The target is a MarR family DNA-binding transcriptional regulator from Pseudonocardiaceae.

Target sequence: MPSKPEDDEIVSWWGLVIEGYLATQDKLMSEIAERFGLAPATFDILLRLIRTSEHRMPMTQLAREAALSSGGFTKVADRMVAADLICRVPSPDDRRVTFAELTTHGTEVAEKAREACAEILRRIVLAPLGPSASTALADAMRALRAANSE

Starting minibinder sequence: SSSSPYGYTFEGYQEFAREAREAIRREGANTAADLIRVIEELAEEYEEAGDDDAWNYAWFLGKRALLEHNFFR

Predicted complex (target, then binder):
């Protein structure tokens, strides 16, 4: 093997990262749907919210992560409100800011989904890679996030 | 399926995704904006037909399609 990768090889490495992520994500979302009937957007938003200290996040921040128009994101959010998973809460610090906040029911669902997510990822990520490769992957992605997020 | 209290199925997403990719090819959509437009137009059709999960399908496919488009073209 060459001591440094050729251009085609470097490009191929990134393609494998994308393909591996997409295959893993499809399997995760398939299992989450089967257990909870939760759509990927609903699941993602619940997990983001449960990880915050107050279980809430500005609506605009959540919208930036959608691959939809602002109208499309609002439709997802409206269905989560109708399902009693989140509510809209105005910020006391800035009247232009609205938070999405977990309800009591939403918190219960998010906690169960987080536990299921960890169980599934142990089976579909940790088991096939092993602890050493899994840790190396996490460390590599953390390093890339740090290097490229400025 | 029978264990899903909220009604979303991955099979429903897969059917949406197949139809969306066919529409993308048929329209020759190859920019990020055109990909999202075609996906959202299909979500409107599904929503009008009563599928409450339409925009969730669009969210998941949209993230995938943009990732693939930005790298694989």
């Amino acid at each position: 093997m060459p001591s440094k990768p050729e251009d085609d090889e470097i490009v191929s490495w990134w393609g494998l990262v994308i393909e591996g992520y997409l295959a893993t994500q499809d399997k995760l979302m398939s299992e989450i749907a089967e257990r909870f009937g939760l759509a990927p957007a609903t699941f993602d938003i619940l997990l983001r919210l449960i990880r915050t200290s107050e279980h809430r996040m500005p609506m605009t921040q959540l919208a930036r992560e959608a691959a939809l128009s602002s109208g499309g994101f609002t439709k997802v959010a409206d269905r989560m409100v109708a399902a009693d998973l989140i509510c809209r809460v105005p910020s006391p610090d800035d009247r232009r800011v609205t938070f999405a906040e977990l309800t009591t029911h939403g918190t219960e669902v998010a906690e169960k989904a987080r536990e299921a997510c960890a169980e599934i990822l142990r089976r579909i990520v940790l088991a096939p890679l092993g602890p050493s490769a899994s840790t190396a992957l996490a460390d590599a992605m953390r390093a890339l996030r740090a290097a490229n997020s400025e | 399926s029978s264990s899903s209290p909220y009604g979303y199925t991955f099979e429903g997403y897969q059917e949406f995704a197949r139809e969306a990719r066919e529409a993308i090819r048929r329209e020759g959509a190859n920019t990020a904006a055109d990909l999202i437009r075609v996906i959202e137009e299909l979500a409107e059709e599904y929503e009008e037909a009563g599928d409450d999960d339409a925009w969730n399908y669009a969210w998941f496919l949209g993230k995938r399609a943009l990732l693939e488009h930005n790298f694989f073209r």

All structures and binding effects described here are computational predictions that have yet to be checked by experiment.

The first design carries D52→Y, at a binder loop residue whose backbone hydrogen-bonds to target R79. The edit is predicted to render the binder less potent than the parent sequence, meaning the best design so far, which only an improvement replaces. No reliable complex emerges, so the cause is uncertain, though a bulky ring may suit this loop less well than a small acid.

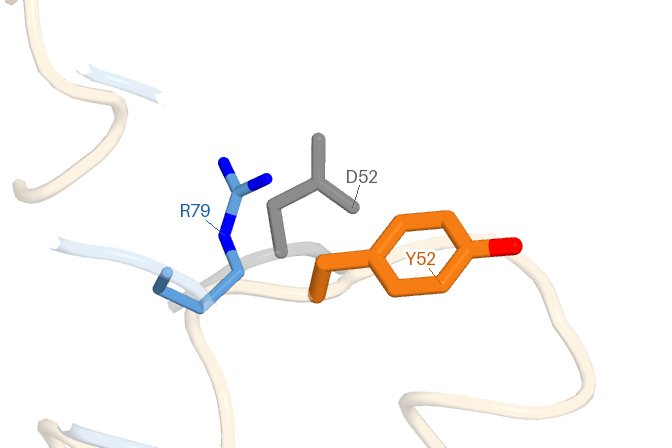
Binder D52→Y beside target R79, with the old side chain in gray, the new one in orange and the target in blue. The close-ups each come from a single predicted structure, whose polar contacts are dashed; the text counts only contacts that most of the models share.

The next design combines E40→R and L67→R. Binder E40 lies against target L68 and hydrogen-bonds to S69, while binder L67 rests on target I18, Y21 and L22. Judged against the parent sequence, this variant's predicted hold is far looser. It cannot be placed with confidence. Arginine may disrupt the hydrogen bonds, the hydrophobic packing or both.

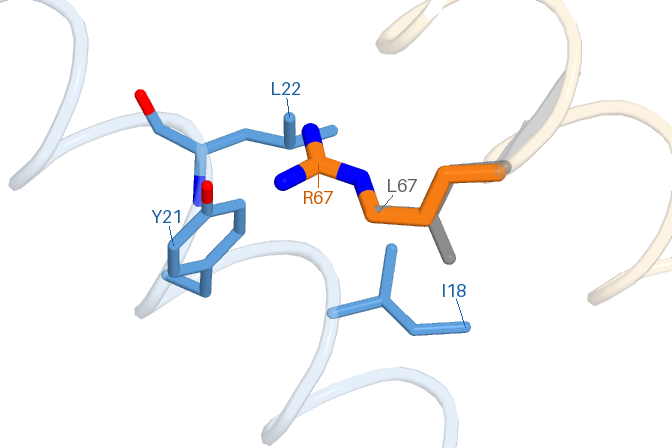
Binder L67→R, overlaid on the parent sequence's pose, with target I18, Y21 and L22.

F71→W enlarges a ring in binder helix 3 that contacts target V11, W14, G15 and I18. Once the edit is made, the modelled interaction is essentially preserved. Tryptophan meets the same residues, suggesting that this patch accepts extra bulk without rewarding it.

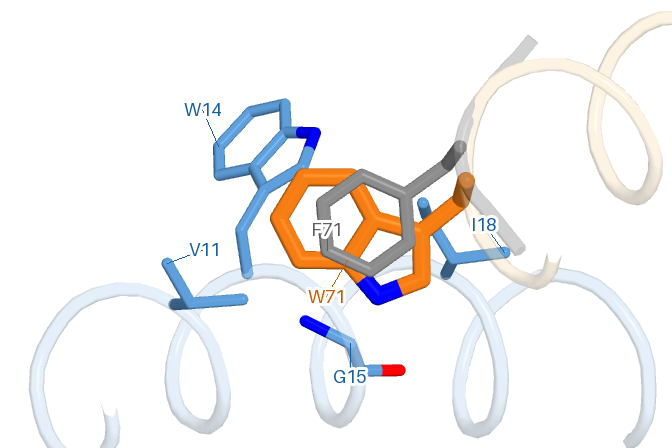
Binder F71→W with target V11, W14, G15 and I18.

Y6→E replaces a binder loop tyrosine that leans on target L38 and hydrogen-bonds to H105. If it is introduced, binding is expected to stay about the same. Glutamate only grazes target F36, G37, L38 and L85, so the tyrosine's contacts appear dispensable.

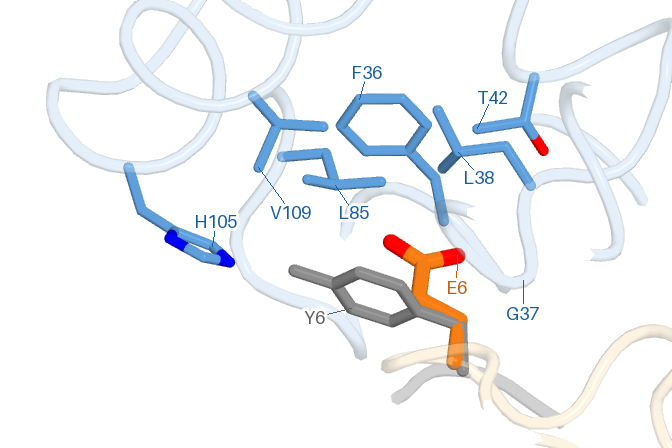
Binder Y6→E with nearby target residues, including F36, L38, L85 and H105.

Y8→M is paired with E40→S. Binder Y8 covers target A33 and G37 through P40, with a backbone hydrogen bond to G37, and binder E40 engages target L68 and S69. Together the edits render the binder less potent in the prediction. Its position on the target is uncertain, and the loss cannot be assigned to either edit.

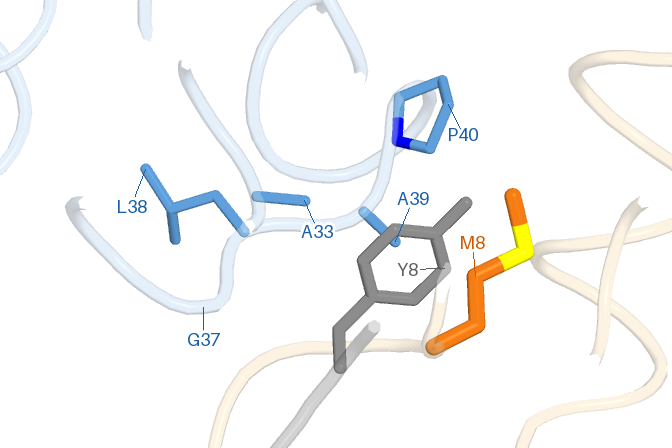
Binder Y8→M with target A33 and G37 through P40.

D53→N neutralizes a binder loop residue that has no persistent contact with the target. Relative to the parent sequence, the variant's computed hold is firmer, and the edit is carried forward. N53 only brushes target R79, while binder E47 gains packing against its salt-bridge partner, target K75. These small changes do not clearly explain the gain, although removing a charge from an acidic loop may help it settle.

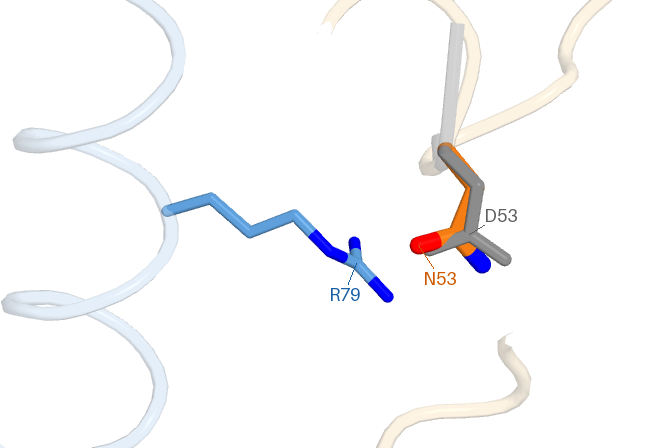
Binder D53→N beside target R79.

D52→G removes the side chain of a binder residue that now forms both a salt bridge and a backbone hydrogen bond with target R79. With this edit made, the predicted interaction is undermined. The backbone bond survives but the salt bridge does not, which suggests that the acid itself matters. Glycine may also loosen the loop.

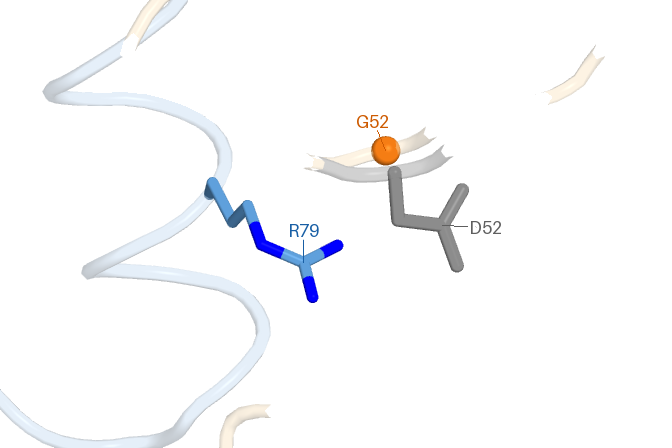
Binder D52→G beside target R79.

Y8→I puts a branched aliphatic side chain where the binder's ring lies over target A33 and G37 through P40. If it is introduced, binding is expected to weaken sharply. No dependable pose is obtained, but hydrophobicity alone seems insufficient at this position.

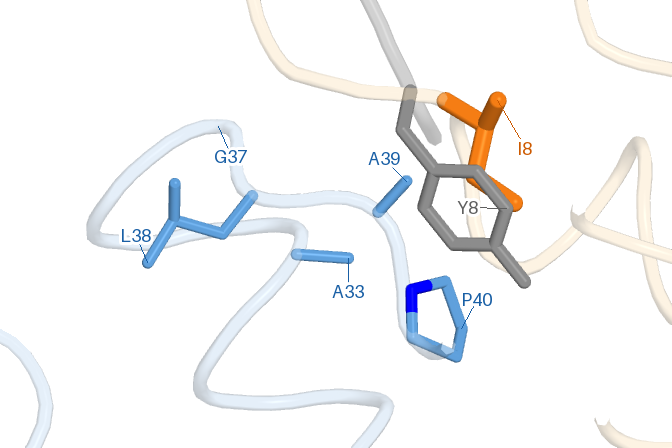
Binder Y8→I with target A33 and G37 through P40.

Y8→L replaces the same ring, on the same target surface, with a side chain that branches farther from the backbone. The edit is predicted to render the binder much less potent. Placement is again uncertain. The shared result for leucine and isoleucine points to loss of the flat ring more than to the site of branching.

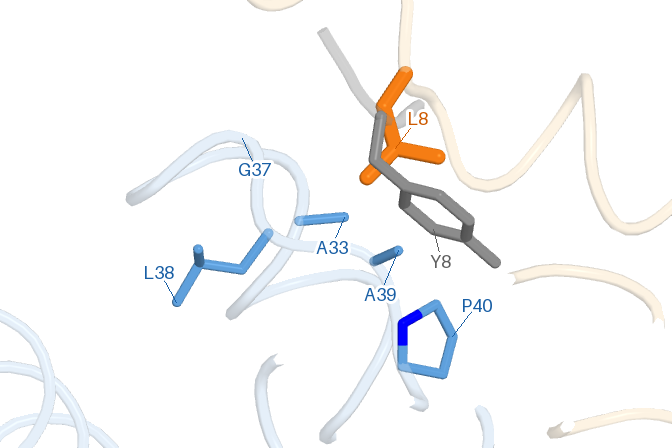
Binder Y8→L with target A33 and G37 through P40.

S4→F alters a binder loop serine that touches target F36 and hydrogen-bonds to its backbone. Compared with the parent sequence, the variant has a looser modelled hold. Phenylalanine sits against target L38 instead, and binder Y6 loses its contacts with target L38, L85 and H105. The ring probably rearranges the loop as well as giving up the serine's bond.

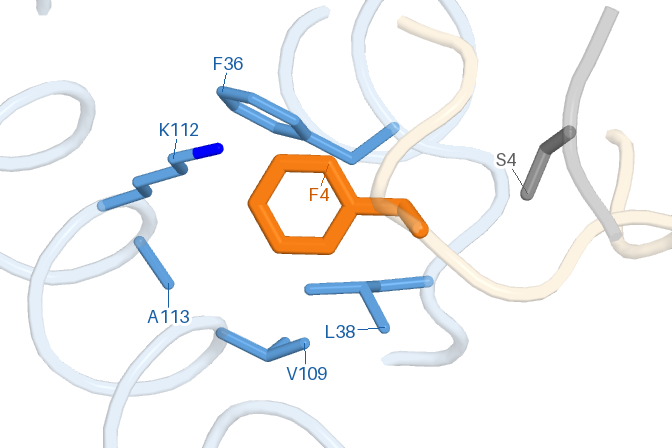
Binder S4→F, with the earlier binder overlaid on the new pose, near target F36, L38, V109, K112 and A113.

F60→K brings a charge to a site in binder helix 3 that contacts target Q25, M29 and P40. Once it is made, the computed interaction is weakened. Lysine keeps target P40 and forms a salt bridge with D26, but leaves Q25 and M29. The new charge pair apparently does not repay the lost aromatic packing.

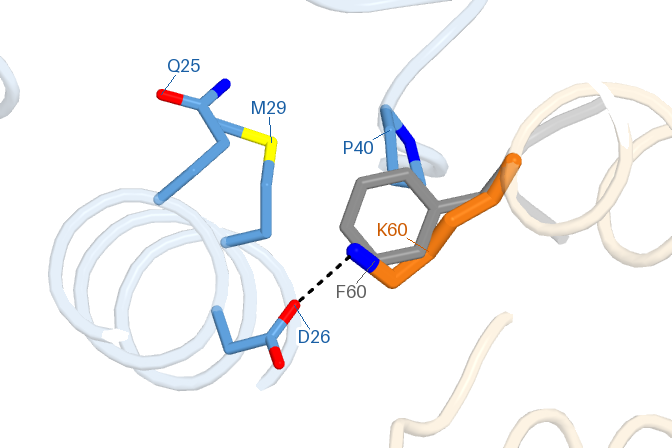
Binder F60→K with target Q25, D26, M29 and P40.

Y8→H substitutes a smaller, more polar ring for the binder tyrosine over target A33 and G37 through P40. With histidine introduced, binding is predicted to weaken. It retains those neighbors and the backbone bond to target G37. Elsewhere, binder N56 gains contact with target A41 and binder D52 with target R79, while binder E47 loses packing on target K75. These mixed shifts give no clear explanation, but histidine may cover this largely nonpolar surface less well.

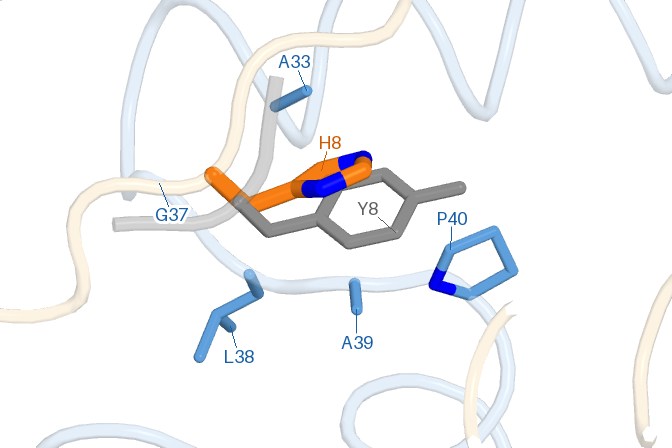
Binder Y8→H with target A33 and G37 through P40.

I36→L reshapes a residue in binder helix 2 that skims target A67, L68 and S69. In the prediction, it renders the binder neither more nor less potent. Leucine lightly touches target A67, and binder W59 loses contact with target I45. Position 36 seems peripheral enough to tolerate a conservative swap.

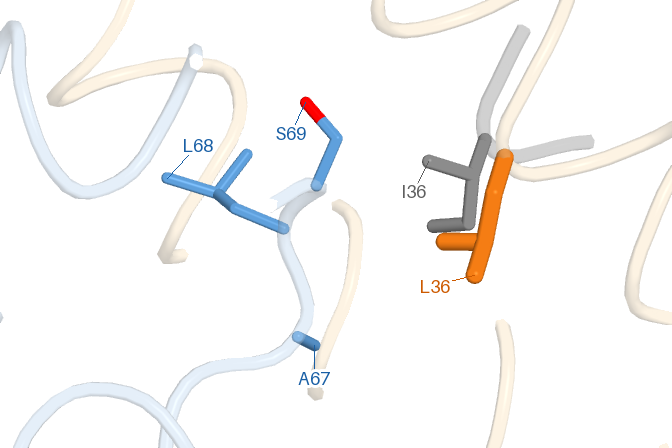
Binder I36→L with target A67, L68 and S69.

F60→I and F71→Y are made together. Binder F60 meets target Q25, M29 and P40, and binder F71 meets target V11, W14, G15 and I18. Judged against the parent sequence, the predicted hold is looser. I60 reaches only target P40, whereas Y71 keeps most of its packing and hydrogen-bonds to the backbone of target V11 and G15. Reduced coverage at position 60 would fit the lysine result, but the edits are not separated, and contacts also shift around binder P5 and Y6.

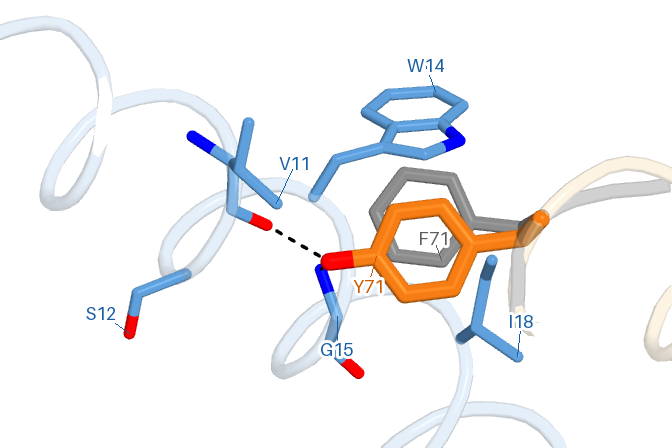
Binder F71→Y with target V11, S12, W14, G15 and I18.

A58→V and W59→L change neighbors in binder helix 3. A58 has only slight contact with target L68, while W59 nestles among target A41, I45, A66, L68, F73 and V76. Once both edits are made, the modelled interaction is severely undermined. No trustworthy complex results. Leucine plausibly underfills the tryptophan's hydrophobic site, though valine, a poorer helix former than alanine, could also contribute.

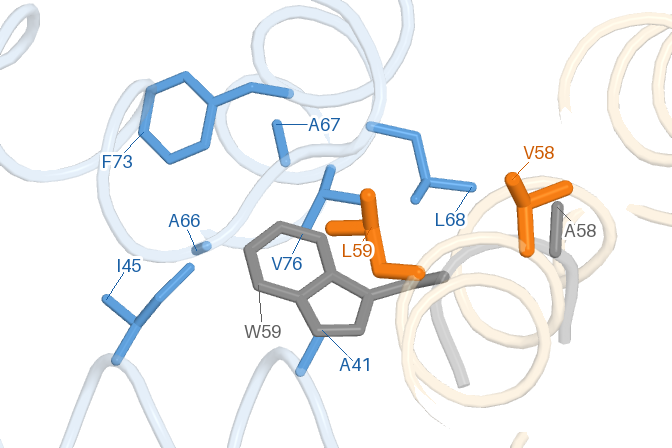
Binder A58→V and W59→L with target A41, I45, A66, A67, L68, F73 and V76.

L66→H places a polar ring where a binder leucine rests on target A67. If it is introduced, predicted binding stays about the same. Histidine makes only glancing contact with target A67, and binder W59 loses target I45. The leucine's packing probably contributes little.

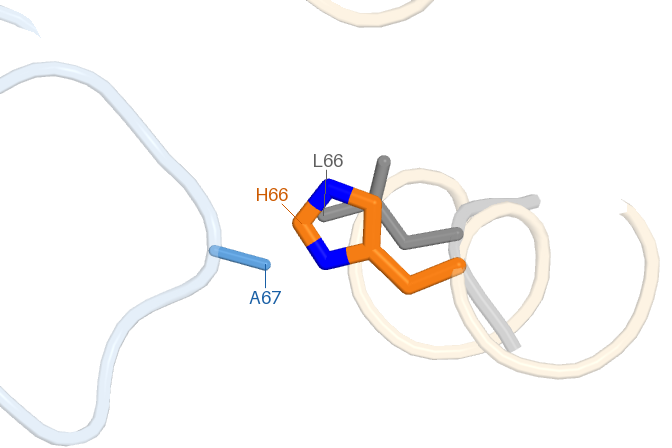
Binder L66→H beside target A67.

F60→Y adds a hydroxyl to the binder ring lying against target Q25, M29 and P40. The edit is computed to render the binder more potent, and it joins the parent sequence. Tyrosine keeps those contacts and hydrogen-bonds to target D26. Its likely advantage over lysine is that it reaches this acid without sacrificing the ring's packing.

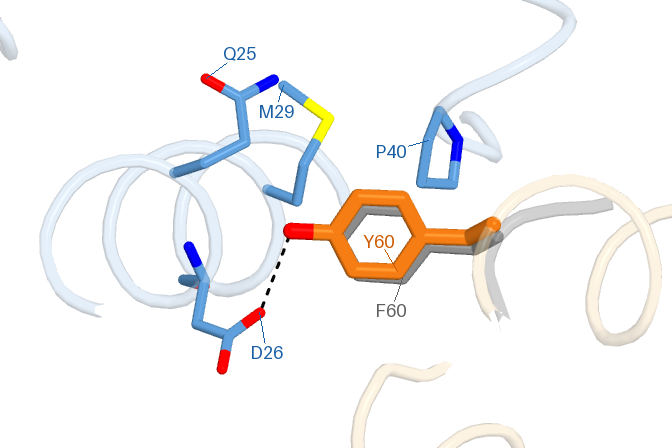
Binder F60→Y with target Q25, D26, M29 and P40.

F10→W is combined with F72→S. F10, in binder helix 1, contacts target D26, M29 and S30, and binder F72 contacts target G15, I18 and E19. Against the parent sequence, this design's expected hold is firmer, so both edits are kept. W10 covers the same residues as before, while S72 makes no lasting contact. The larger ring may pack more fully, but neither edit can be credited alone.

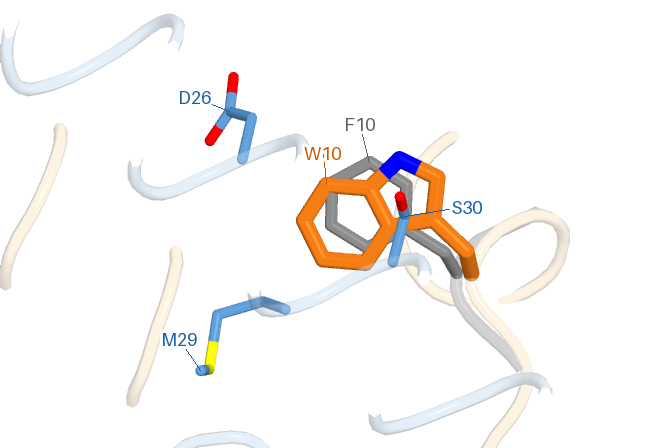
Binder F10→W with target D26, M29 and S30.

S2→P accompanies Y8→F. Binder S2 has no stable target contact, and Y8 now lies on target A33, L38, A39 and P40, with its backbone bonded to G37. After both edits, the predicted interaction remains much as in the parent sequence, which is retained. P2 stays free of steady contacts and F8 reproduces those of tyrosine, suggesting that the ring matters more than its hydroxyl.

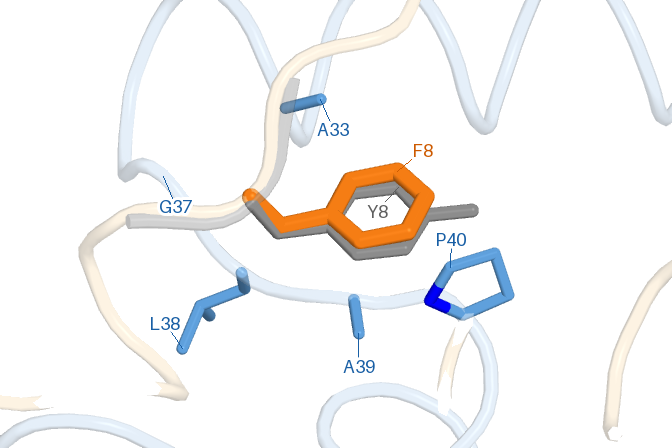
Binder Y8→F with target A33 and G37 through P40.

The best design overall carries F10→W, D53→N, F60→Y and F72→S. It is predicted to bind far better than the starting sequence, and its interface is modelled with confidence.

Final sequence: SSSSPYGYTWEGYQEFAREAREAIRREGANTAADLIRVIEELAEEYEEAGDDNAWNYAWYLGKRALLEHNFSR

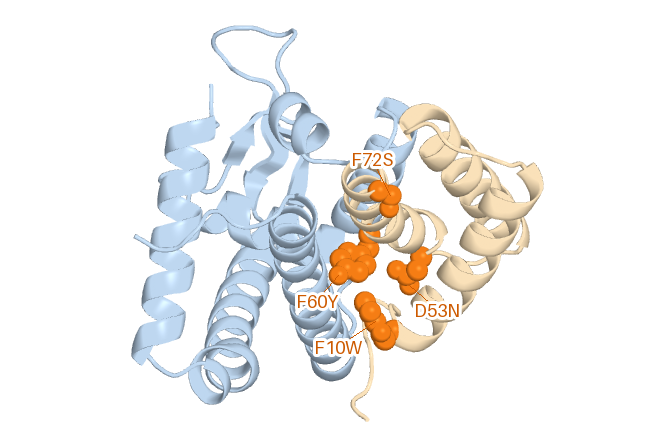
The whole final complex, with the target in pale blue, the binder in pale orange and side chains that differ from the start as orange spheres.

For this target, the predictions favor broad aromatic packing supported by a few polar contacts. Binder position 8 is best served by tyrosine or phenylalanine lying on the target's G37 to P40 stretch. Binder position 60 favors tyrosine, which covers target Q25, M29 and P40 while bonding to D26. Tryptophan at binder position 59 fills the hydrophobic site around target A41, L68 and V76, and tryptophan at binder position 10 suits the surface by target M29, although the evidence for both comes from paired edits. The same caution applies to keeping binder L67 on target I18, Y21 and L22, and binder E40 on target S69.

Near target R79, the predictions favor aspartate at binder position 52 with a neutral asparagine at 53. Binder positions 6, 36, 66 and 71 tolerate the single edits tried, and the best design does without a ring at 72. The changes to avoid in the binder are aliphatic side chains or histidine at 8, phenylalanine at 4, glycine or tyrosine at 52, and trading the ring at 60 for a charge. Arginines at both 40 and 67, or leucine at 59 with valine at 58, also carry large predicted penalties.